Minibinder mutations against a turbot C1q domain-containing protein

Target, a C1q domain-containing protein from Scophthalmus maximus: MERKLEKLEEKLKELEDKMKQSGKGKVAFSVAAEQGGAVGPLSANTTLRFNTEMSNVDNVFNLNTGIFTAPVDGLYYFTFFYRTPANQESMLILYKNGREVLKSSETERYYGGTETAGNAAILKLKADDELYLTLPAGNSIWAAGRQTTFSGFLYDRHSS

Starting binder, 64 residues: MEFTEESFEFLAKNFALVYLRTRLSGPSRTVEFAVESDDEEEQEFLEAAKRRAVELGEEVLRRR

This is the structural model for those sequences.
Amino acid sequence: MERKLEKLEEKLKELEDKMKQSGKGKVAFSVAAEQGGAVGPLSANTTLRFNTEMSNVDNVFNLNTGIFTAPVDGLYYFTFFYRTPANQESMLILYKNGREVLKSSETERYYGGTETAGNAAILKLKADDELYLTLPAGNSIWAAGRQTTFSGFLYDRHSS
Amino acid sequence: MEFTEESFEFLAKNFALVYLRTRLSGPSRTVEFAVESDDEEEQEFLEAAKRRAVELGEEVLRRR
Repeated sequence: MERKLEKLEEKLKELEDKMKQSGKGKVAFSVAAEQGGAVGPLSANTTLRFNTEMSNVDNVFNLNTGIFTAPVDGLYYFTFFYRTPANQESMLILYKNGREVLKSSETERYYGGTETAGNAAILKLKADDELYLTLPAGNSIWAAGRQTTFSGFLYDRHSS
Repeated sequence: MEFTEESFEFLAKNFALVYLRTRLSGPSRTVEFAVESDDEEEQEFLEAAKRRAVELGEEVLRRR
């Protein structure tokens, strides 16, 4: 398990490096939620806030609101990962302009322990489109150690 | 975007790594990627890359 995960992370880094060189990546962000423990459960759906900025090219991500705003038309790549707390419901939903795009949820828990969850999307956006992660009511995530992250970048600028 | 074998494999491998990270460290989690474009040819290309990524990820998991 750990050896395969380490190899996969190494390959992921290599692929990410190629993507950055290929795109000349002028639009990118990577942020983490590091409140220092569990976030949730809450009584209402809540836009997740991020307080650690690993990158935020052209200030496209607003840390105070938790919202990415596309500065230009184009094809964008988004990923998020989070750590699930033991024995608690754990889900995040990616929204675009108030519409659900995708979620990361569970169907079954192994030993009731913690897991790494996540998902990815490729979306053609127009300038001013907004993307954000929402923590649905009743769900919890673990916000420490850079295990809960949201990242995105422009892959193809103006598909012309 | 250019619809080439290089760009297809690049996108598919990127998705596959996300798939594997989630499946190896979160075996009870579901992973279903989203691809969204208003260009039909681009949408079909991205859907194919998405399917390829799952195939690649499952092949790696099966080799264990």

The site combined a helical stretch of the target (Leu8 to Met19) with a strand surface including Tyr77, Phe81, Ile122 and Tyr155. The binder's first helix lay against both, its following loop ran past target Ser105 to Glu115, and its short strand paired with target Ala120 to Lys124. All structures and binding outcomes here were computed, and none was measured. Each mutant was made from the template, the best design up to that point, and compared with it. Mutated positions always belong to the binder.

The first mutant combined Asn14→Ala, Phe15→Met, Val18→Thr and Ala34→Val. On the target, Asn14 had touched Leu15, Met19 and Tyr77, Phe15 had covered Tyr77 and Ala120 to Ile122, Val18 had met Phe81, and Ala34 had met Leu102. It was predicted to bind more weakly. Thr18 gained a hydrogen bond to target Thr79, but Ala14 and Met15 each reached fewer residues, so thinner packing may have outweighed the gain.

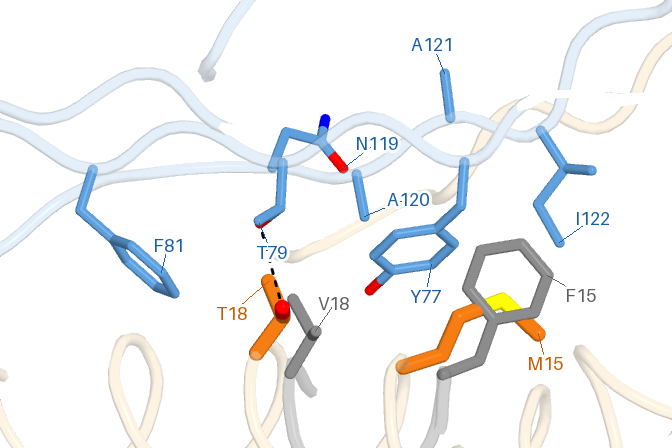
Val18→Thr and Phe15→Met near target Tyr77, Thr79 and Phe81, with old side chains gray, new ones orange and target residues blue. In every panel, a dashed line is a polar contact in that particular model; the text follows the consensus of the predictions, so the two can differ.

Next came Lys13→Arg, Asn14→Ala, Arg29→Tyr and Glu36→Arg. Lys13 had hardly reached the target, whereas Arg29 and Glu36 had formed salt bridges with target Glu106 and Arg99, respectively. Predicted binding was much weaker. Tyr29 still hydrogen-bonded to Glu106, but both salt bridges were gone and Arg36 brought positive charge to a basic patch, a likely cost.

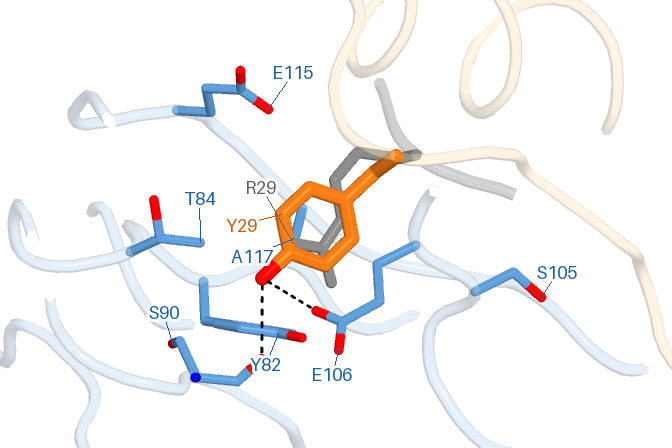
Arg29→Tyr beside target Ser105, Glu106 and Glu115.

Arg21→Tyr, Pro27→His, Ala34→Val and Ser37→Trp replaced residues lying against target Phe81, Glu115 (only marginally), Leu102 and Lys124, respectively. This mutant was predicted to bind far more weakly. It had no reliable modelled placement, leaving the cause unknown.

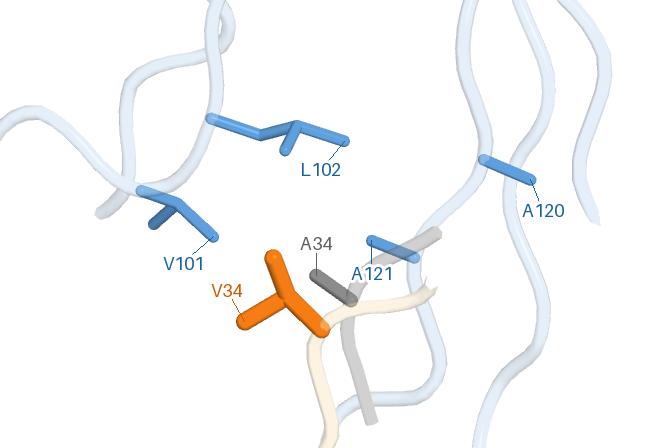
Ala34→Val beside target Val101, Leu102 and Ala120.

Another mutant carried Phe10→Asp, Ser28→Asn, Glu36→Asp and Glu42→Val. Phe10 had rested on target Met19 and Tyr155, Ser28 had hydrogen-bonded to target Thr107 and Glu115, Glu36 had paired with target Arg99, and Glu42 had met target Leu75. Much weaker binding was predicted, and the binder's position was uncertain. A carboxylate at position 10 would plausibly suit its nonpolar neighbors poorly.

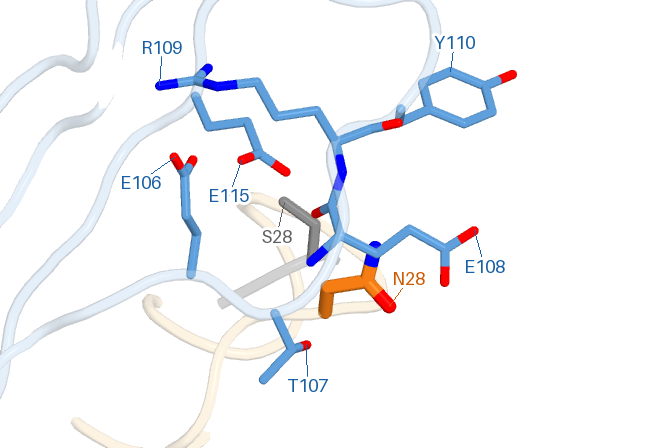
Ser28→Asn, overlaid on the template's pose, near target Thr107, Glu108 and Glu115.

Lys13→Ile was paired with Thr30→Gln. Lys13 had grazed target Leu15, and Thr30 had hydrogen-bonded to target Ser105 and touched Thr107. The pair was predicted to bind about as tightly as the template, which stayed. Ile13 picked up target Leu8, Lys11 and Leu12 while Gln30 lost its hydrogen bonds, so gains and losses may have cancelled.

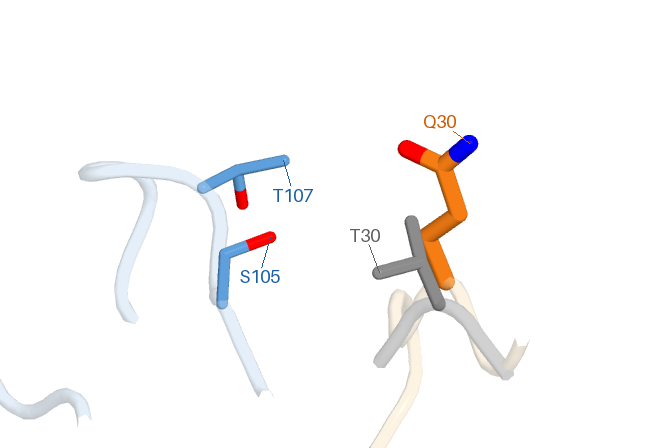
Thr30→Gln beside target Ser105 and Thr107.

Phe15→Leu and Asp38→Thr altered the ring over target Tyr77 and Ala120 to Ile122, and a salt bridge to target Lys124. The mutant was predicted to bind more tightly and became the template. Leu15 kept target Tyr77 and Ile122, while Thr38 gave up the bridge. Elsewhere, binder Val35 reached target Ile122 and binder Arg29 gained a salt bridge to target Glu115. Leucine may have let the binder settle better, though the contacts did not clearly explain the gain.

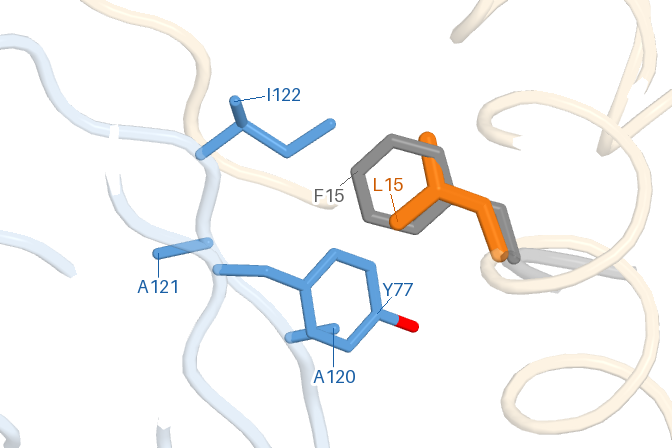
Phe15→Leu beside target Tyr77, Ala120 and Ile122.

Leu15→Gln and Ala34→Gly then changed the residues against target Tyr77 and Ile122, and against target Leu102. Binding was predicted to be far weaker. Gln15 lost Ile122, and Gly34 lost Leu102 but kept its strand pairing. A polar amide was probably a poor match for the nonpolar surface around Ile122.

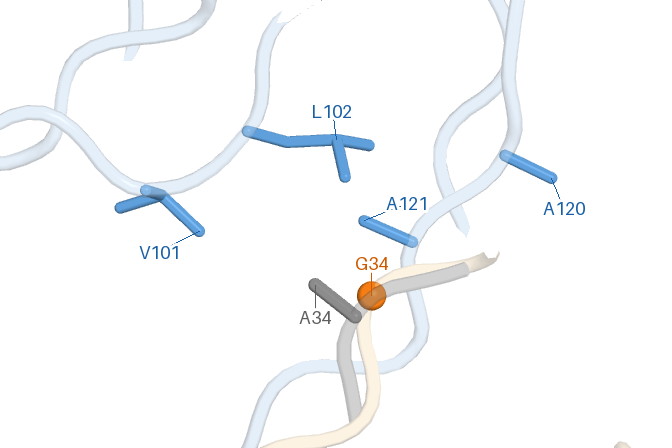
Ala34→Gly near target Val101, Leu102 and Ala120.

Leu15→Tyr came with Glu36→Met, whose glutamate had bridged to target Arg99 and paired through its backbone with target Ile122 and Lys124. This combination was predicted to bind much more weakly and could not be placed with confidence. Methionine cannot form a salt bridge, and tyrosine's hydroxyl may have fitted badly near Ile122.

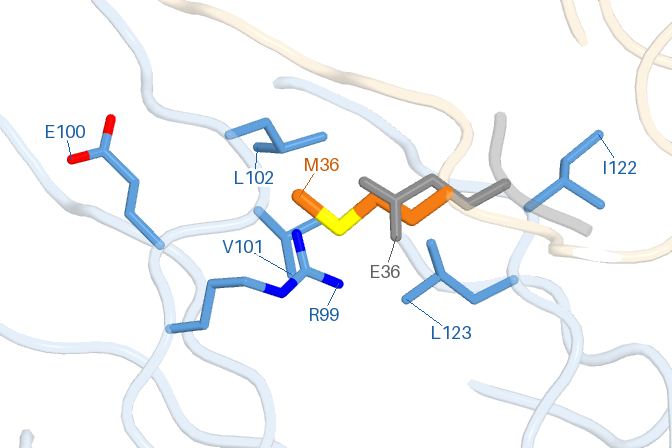
Glu36→Met, overlaid on the template's pose, near target Arg99, Ile122 and Leu123.

The same two positions, with the same contacts, were changed by Leu15→Met and Glu36→Pro. The prediction was for far weaker binding, without a dependable model of the complex. Proline lacks both the charge and the backbone NH, so it probably disrupted the strand pairing as well as the salt bridge.

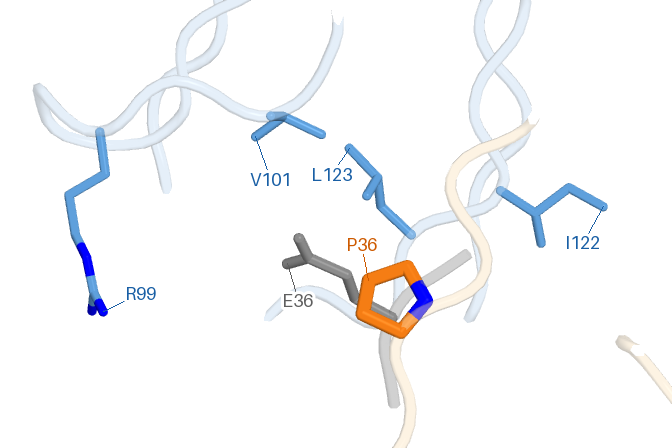
Glu36→Pro near target Arg99, Ile122 and Leu123.

Leu24→Val, Pro27→Asp, Ser37→Val and Glu42→Leu were tried together. Leu24 and Pro27 had made only glancing contacts, while Ser37 had touched target Lys124 and Glu42 target Leu75. The mutant was predicted to bind far more weakly. With no trustworthy placement, there were no contacts to explain why.

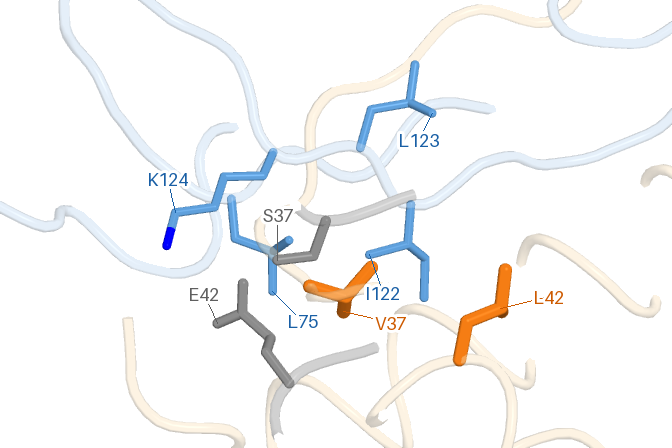
Glu42→Leu and Ser37→Val, overlaid on the template's pose, near target Leu75 and Lys124.

The next mutant held Thr22→Val, Gly26→Asn, Thr30→Val and Ala34→Gly. On the target, Thr22 had touched Ala117, Gly26 had skimmed Glu115 and Thr116, Thr30 had bonded to Ser105, and Ala34 had met Leu102. Tighter binding was predicted, and all four mutations entered the template. Val22 covered target Ala117 and Gly118, Asn26 hydrogen-bonded to target Glu115, and Val30 paired with the backbone of target Glu106. A better seated helix end and loop may have been responsible. Gly34 was tolerable here, pointing to Gln15 as the likelier problem in the earlier pair.

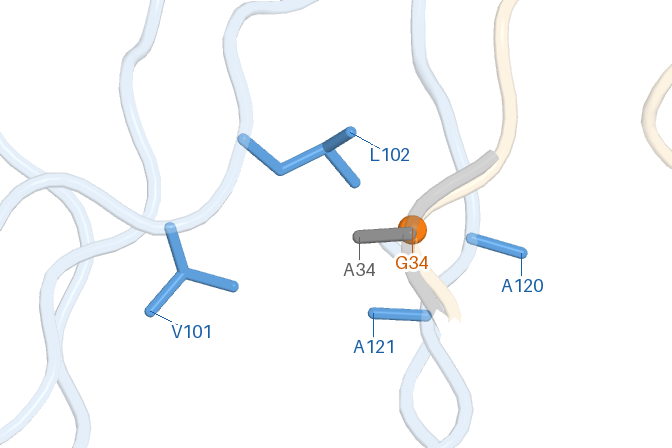
Ala34→Gly with target Leu102, Ala120 and Ala121.

Asn14→Leu and Glu32→Pro replaced a residue against target Tyr77 and one whose backbone had bonded to target Asn119. Predicted binding was essentially unchanged, and neither was kept. Leu14 added target Phe153, but Pro32 lost the hydrogen bond, perhaps offsetting the extra packing.

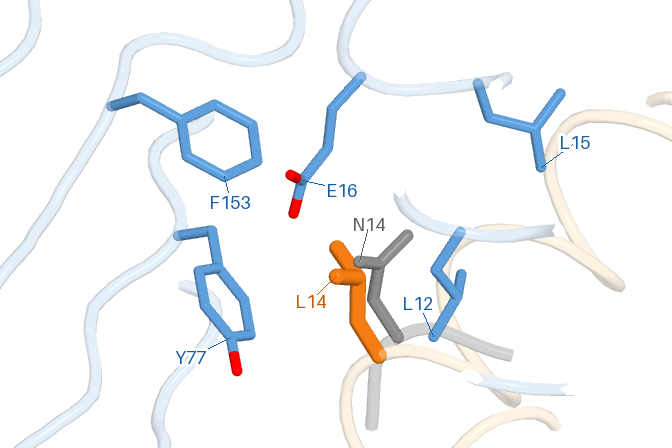
Asn14→Leu near target Leu15, Tyr77 and Phe153.

Phe10→Asn and Phe33→Ile removed rings that had rested on target Phe153 and Tyr155, and on target Ala120, respectively. This mutant was predicted to bind more weakly. Ile33 kept its contact while Asn10 lost both aromatic partners, making position 10 the likelier cause.

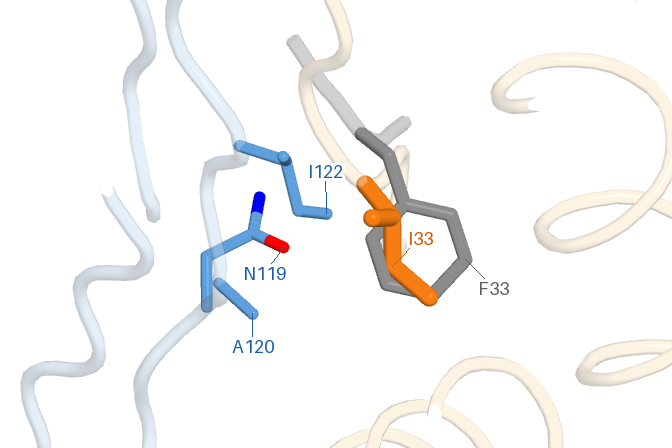
Phe33→Ile beside target Asn119, Ala120 and Ile122.

Ser7→Arg, Phe8→Leu, Phe10→Tyr and Asn14→Leu all fell in the first helix. Ser7 had brushed target Tyr155, Phe8 had no consistent partner, Phe10 had met target Phe153 and Tyr155, and Asn14 had met target Tyr77. The mutant was predicted to bind more tightly and took over as the template. Arg7 hydrogen-bonded to Tyr155 and formed a salt bridge with target Asp156. Tyr10 lay on target Met19 and Tyr155, and Leu14 on target Leu15, Met19, Tyr77 and Phe153. Fuller nonpolar packing with a charge pair at its edge was a plausible reason, though no mutation could be credited alone.

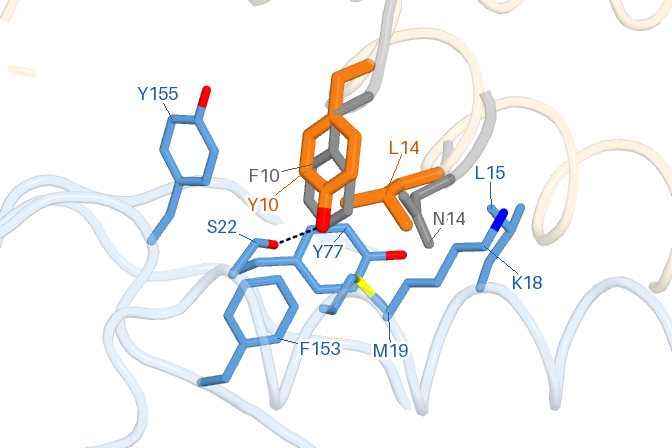
Asn14→Leu and Phe10→Tyr among target Met19, Tyr77, Phe153 and Tyr155.

Arg21→Asp, Leu24→Ile, Arg29→Gln and Val31→Tyr followed. Arg21 had lain on target Phe81, Arg29 had spanned target Ser105, Glu106 and Ala117 and bridged to Glu115, and the other two had made faint contacts. Predicted binding was much weaker. Tyr31 gained a hydrogen bond to target Asn119, but Gln29 retained only Ser105. Losing a long cation from this acidic region probably mattered, and aspartate may have suited the Phe81 ring poorly.

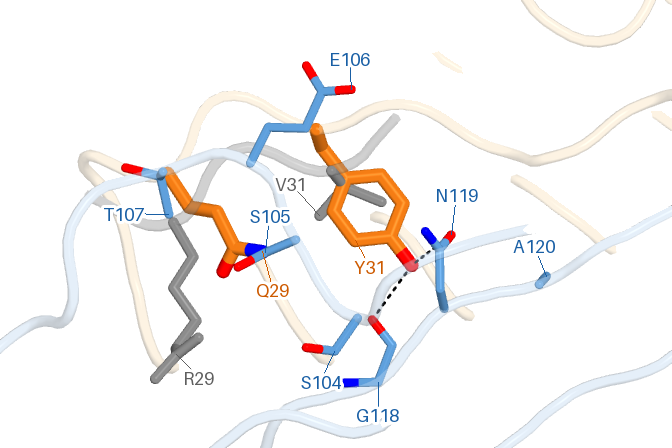
Arg29→Gln and Val31→Tyr near target Ser105, Glu106 and Asn119.

Met1→Leu, Ser28→Ala, Glu36→Asp and Glu42→Asn formed another mutant. On the target, Met1 had touched Leu75, Tyr155 and Asp156, Ser28 by now made little contact, Glu36 had bridged to Lys96 and Arg99, and Glu42 had met Leu75. It was predicted to bind far more weakly. Leu1 and Asn42 both lost Leu75. Asp36 kept the strand pairing but neither salt bridge, suggesting that reach mattered as well as charge.

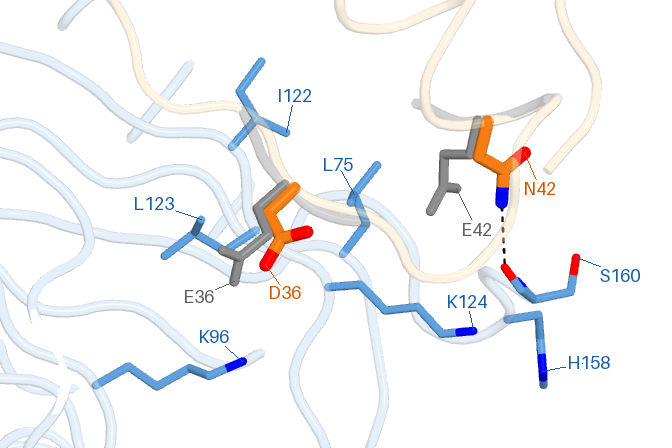
Glu36→Asp and Glu42→Asn near target Leu75, Lys96 and Lys124.

Arg29→Asn and Glu42→Asp shortened the side chains that had bridged to target Glu115 and rested on target Leu75. The pair was predicted to bind more weakly. Asp42 exchanged Leu75 for a salt bridge with target Lys124, which apparently did not make up for Asn29 losing nearly all its contact.

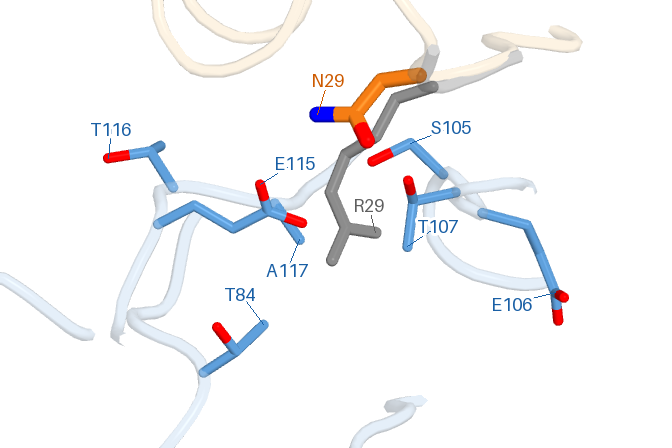
Arg29→Asn near target Glu106, Thr107 and Glu115.

The best design overall was the template carrying Ser7→Arg, Phe8→Leu, Phe10→Tyr, Asn14→Leu, Phe15→Leu, Thr22→Val, Gly26→Asn, Thr30→Val, Ala34→Gly and Asp38→Thr. It was predicted to bind far more tightly than the starting binder, with a confidently modelled interface.

Final binder: MEFTEERLEYLAKLLALVYLRVRLSNPSRVVEFGVESTDEEEQEFLEAAKRRAVELGEEVLRRR

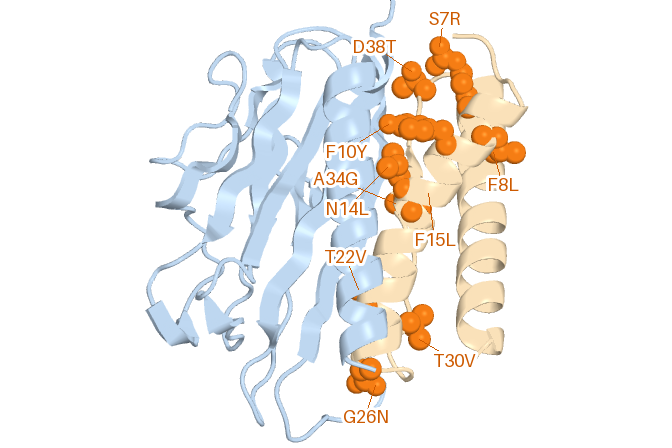
The final complex, with the target pale blue, the binder pale orange and side chains that differ from the start as orange spheres.

For this target, the predictions favored a nonpolar helix face: an aromatic ring at binder position 10, leucines at 11, 14 and 15, and valines at 18 and 22. Together these covered target Met19, Tyr77, Phe81, Ala117, Ile122, Phe153 and Tyr155. Around them, the favored design had long charged side chains, with Arg7 facing target Asp156, Arg29 facing target Glu115, and Glu36 facing target Lys96 and Arg99. Binder Asn26 added a hydrogen bond to target Glu115, and the backbone at binder positions 34 and 36 paired with the target's strand.

The predictions disfavored small polar residues at binder positions 10 and 15, and every replacement tried for Arg21, Arg29, Glu36 or Glu42. Because mutations always came in groups, these preferences remained inferences, best supported where different substitutions agreed, as at positions 29 and 36.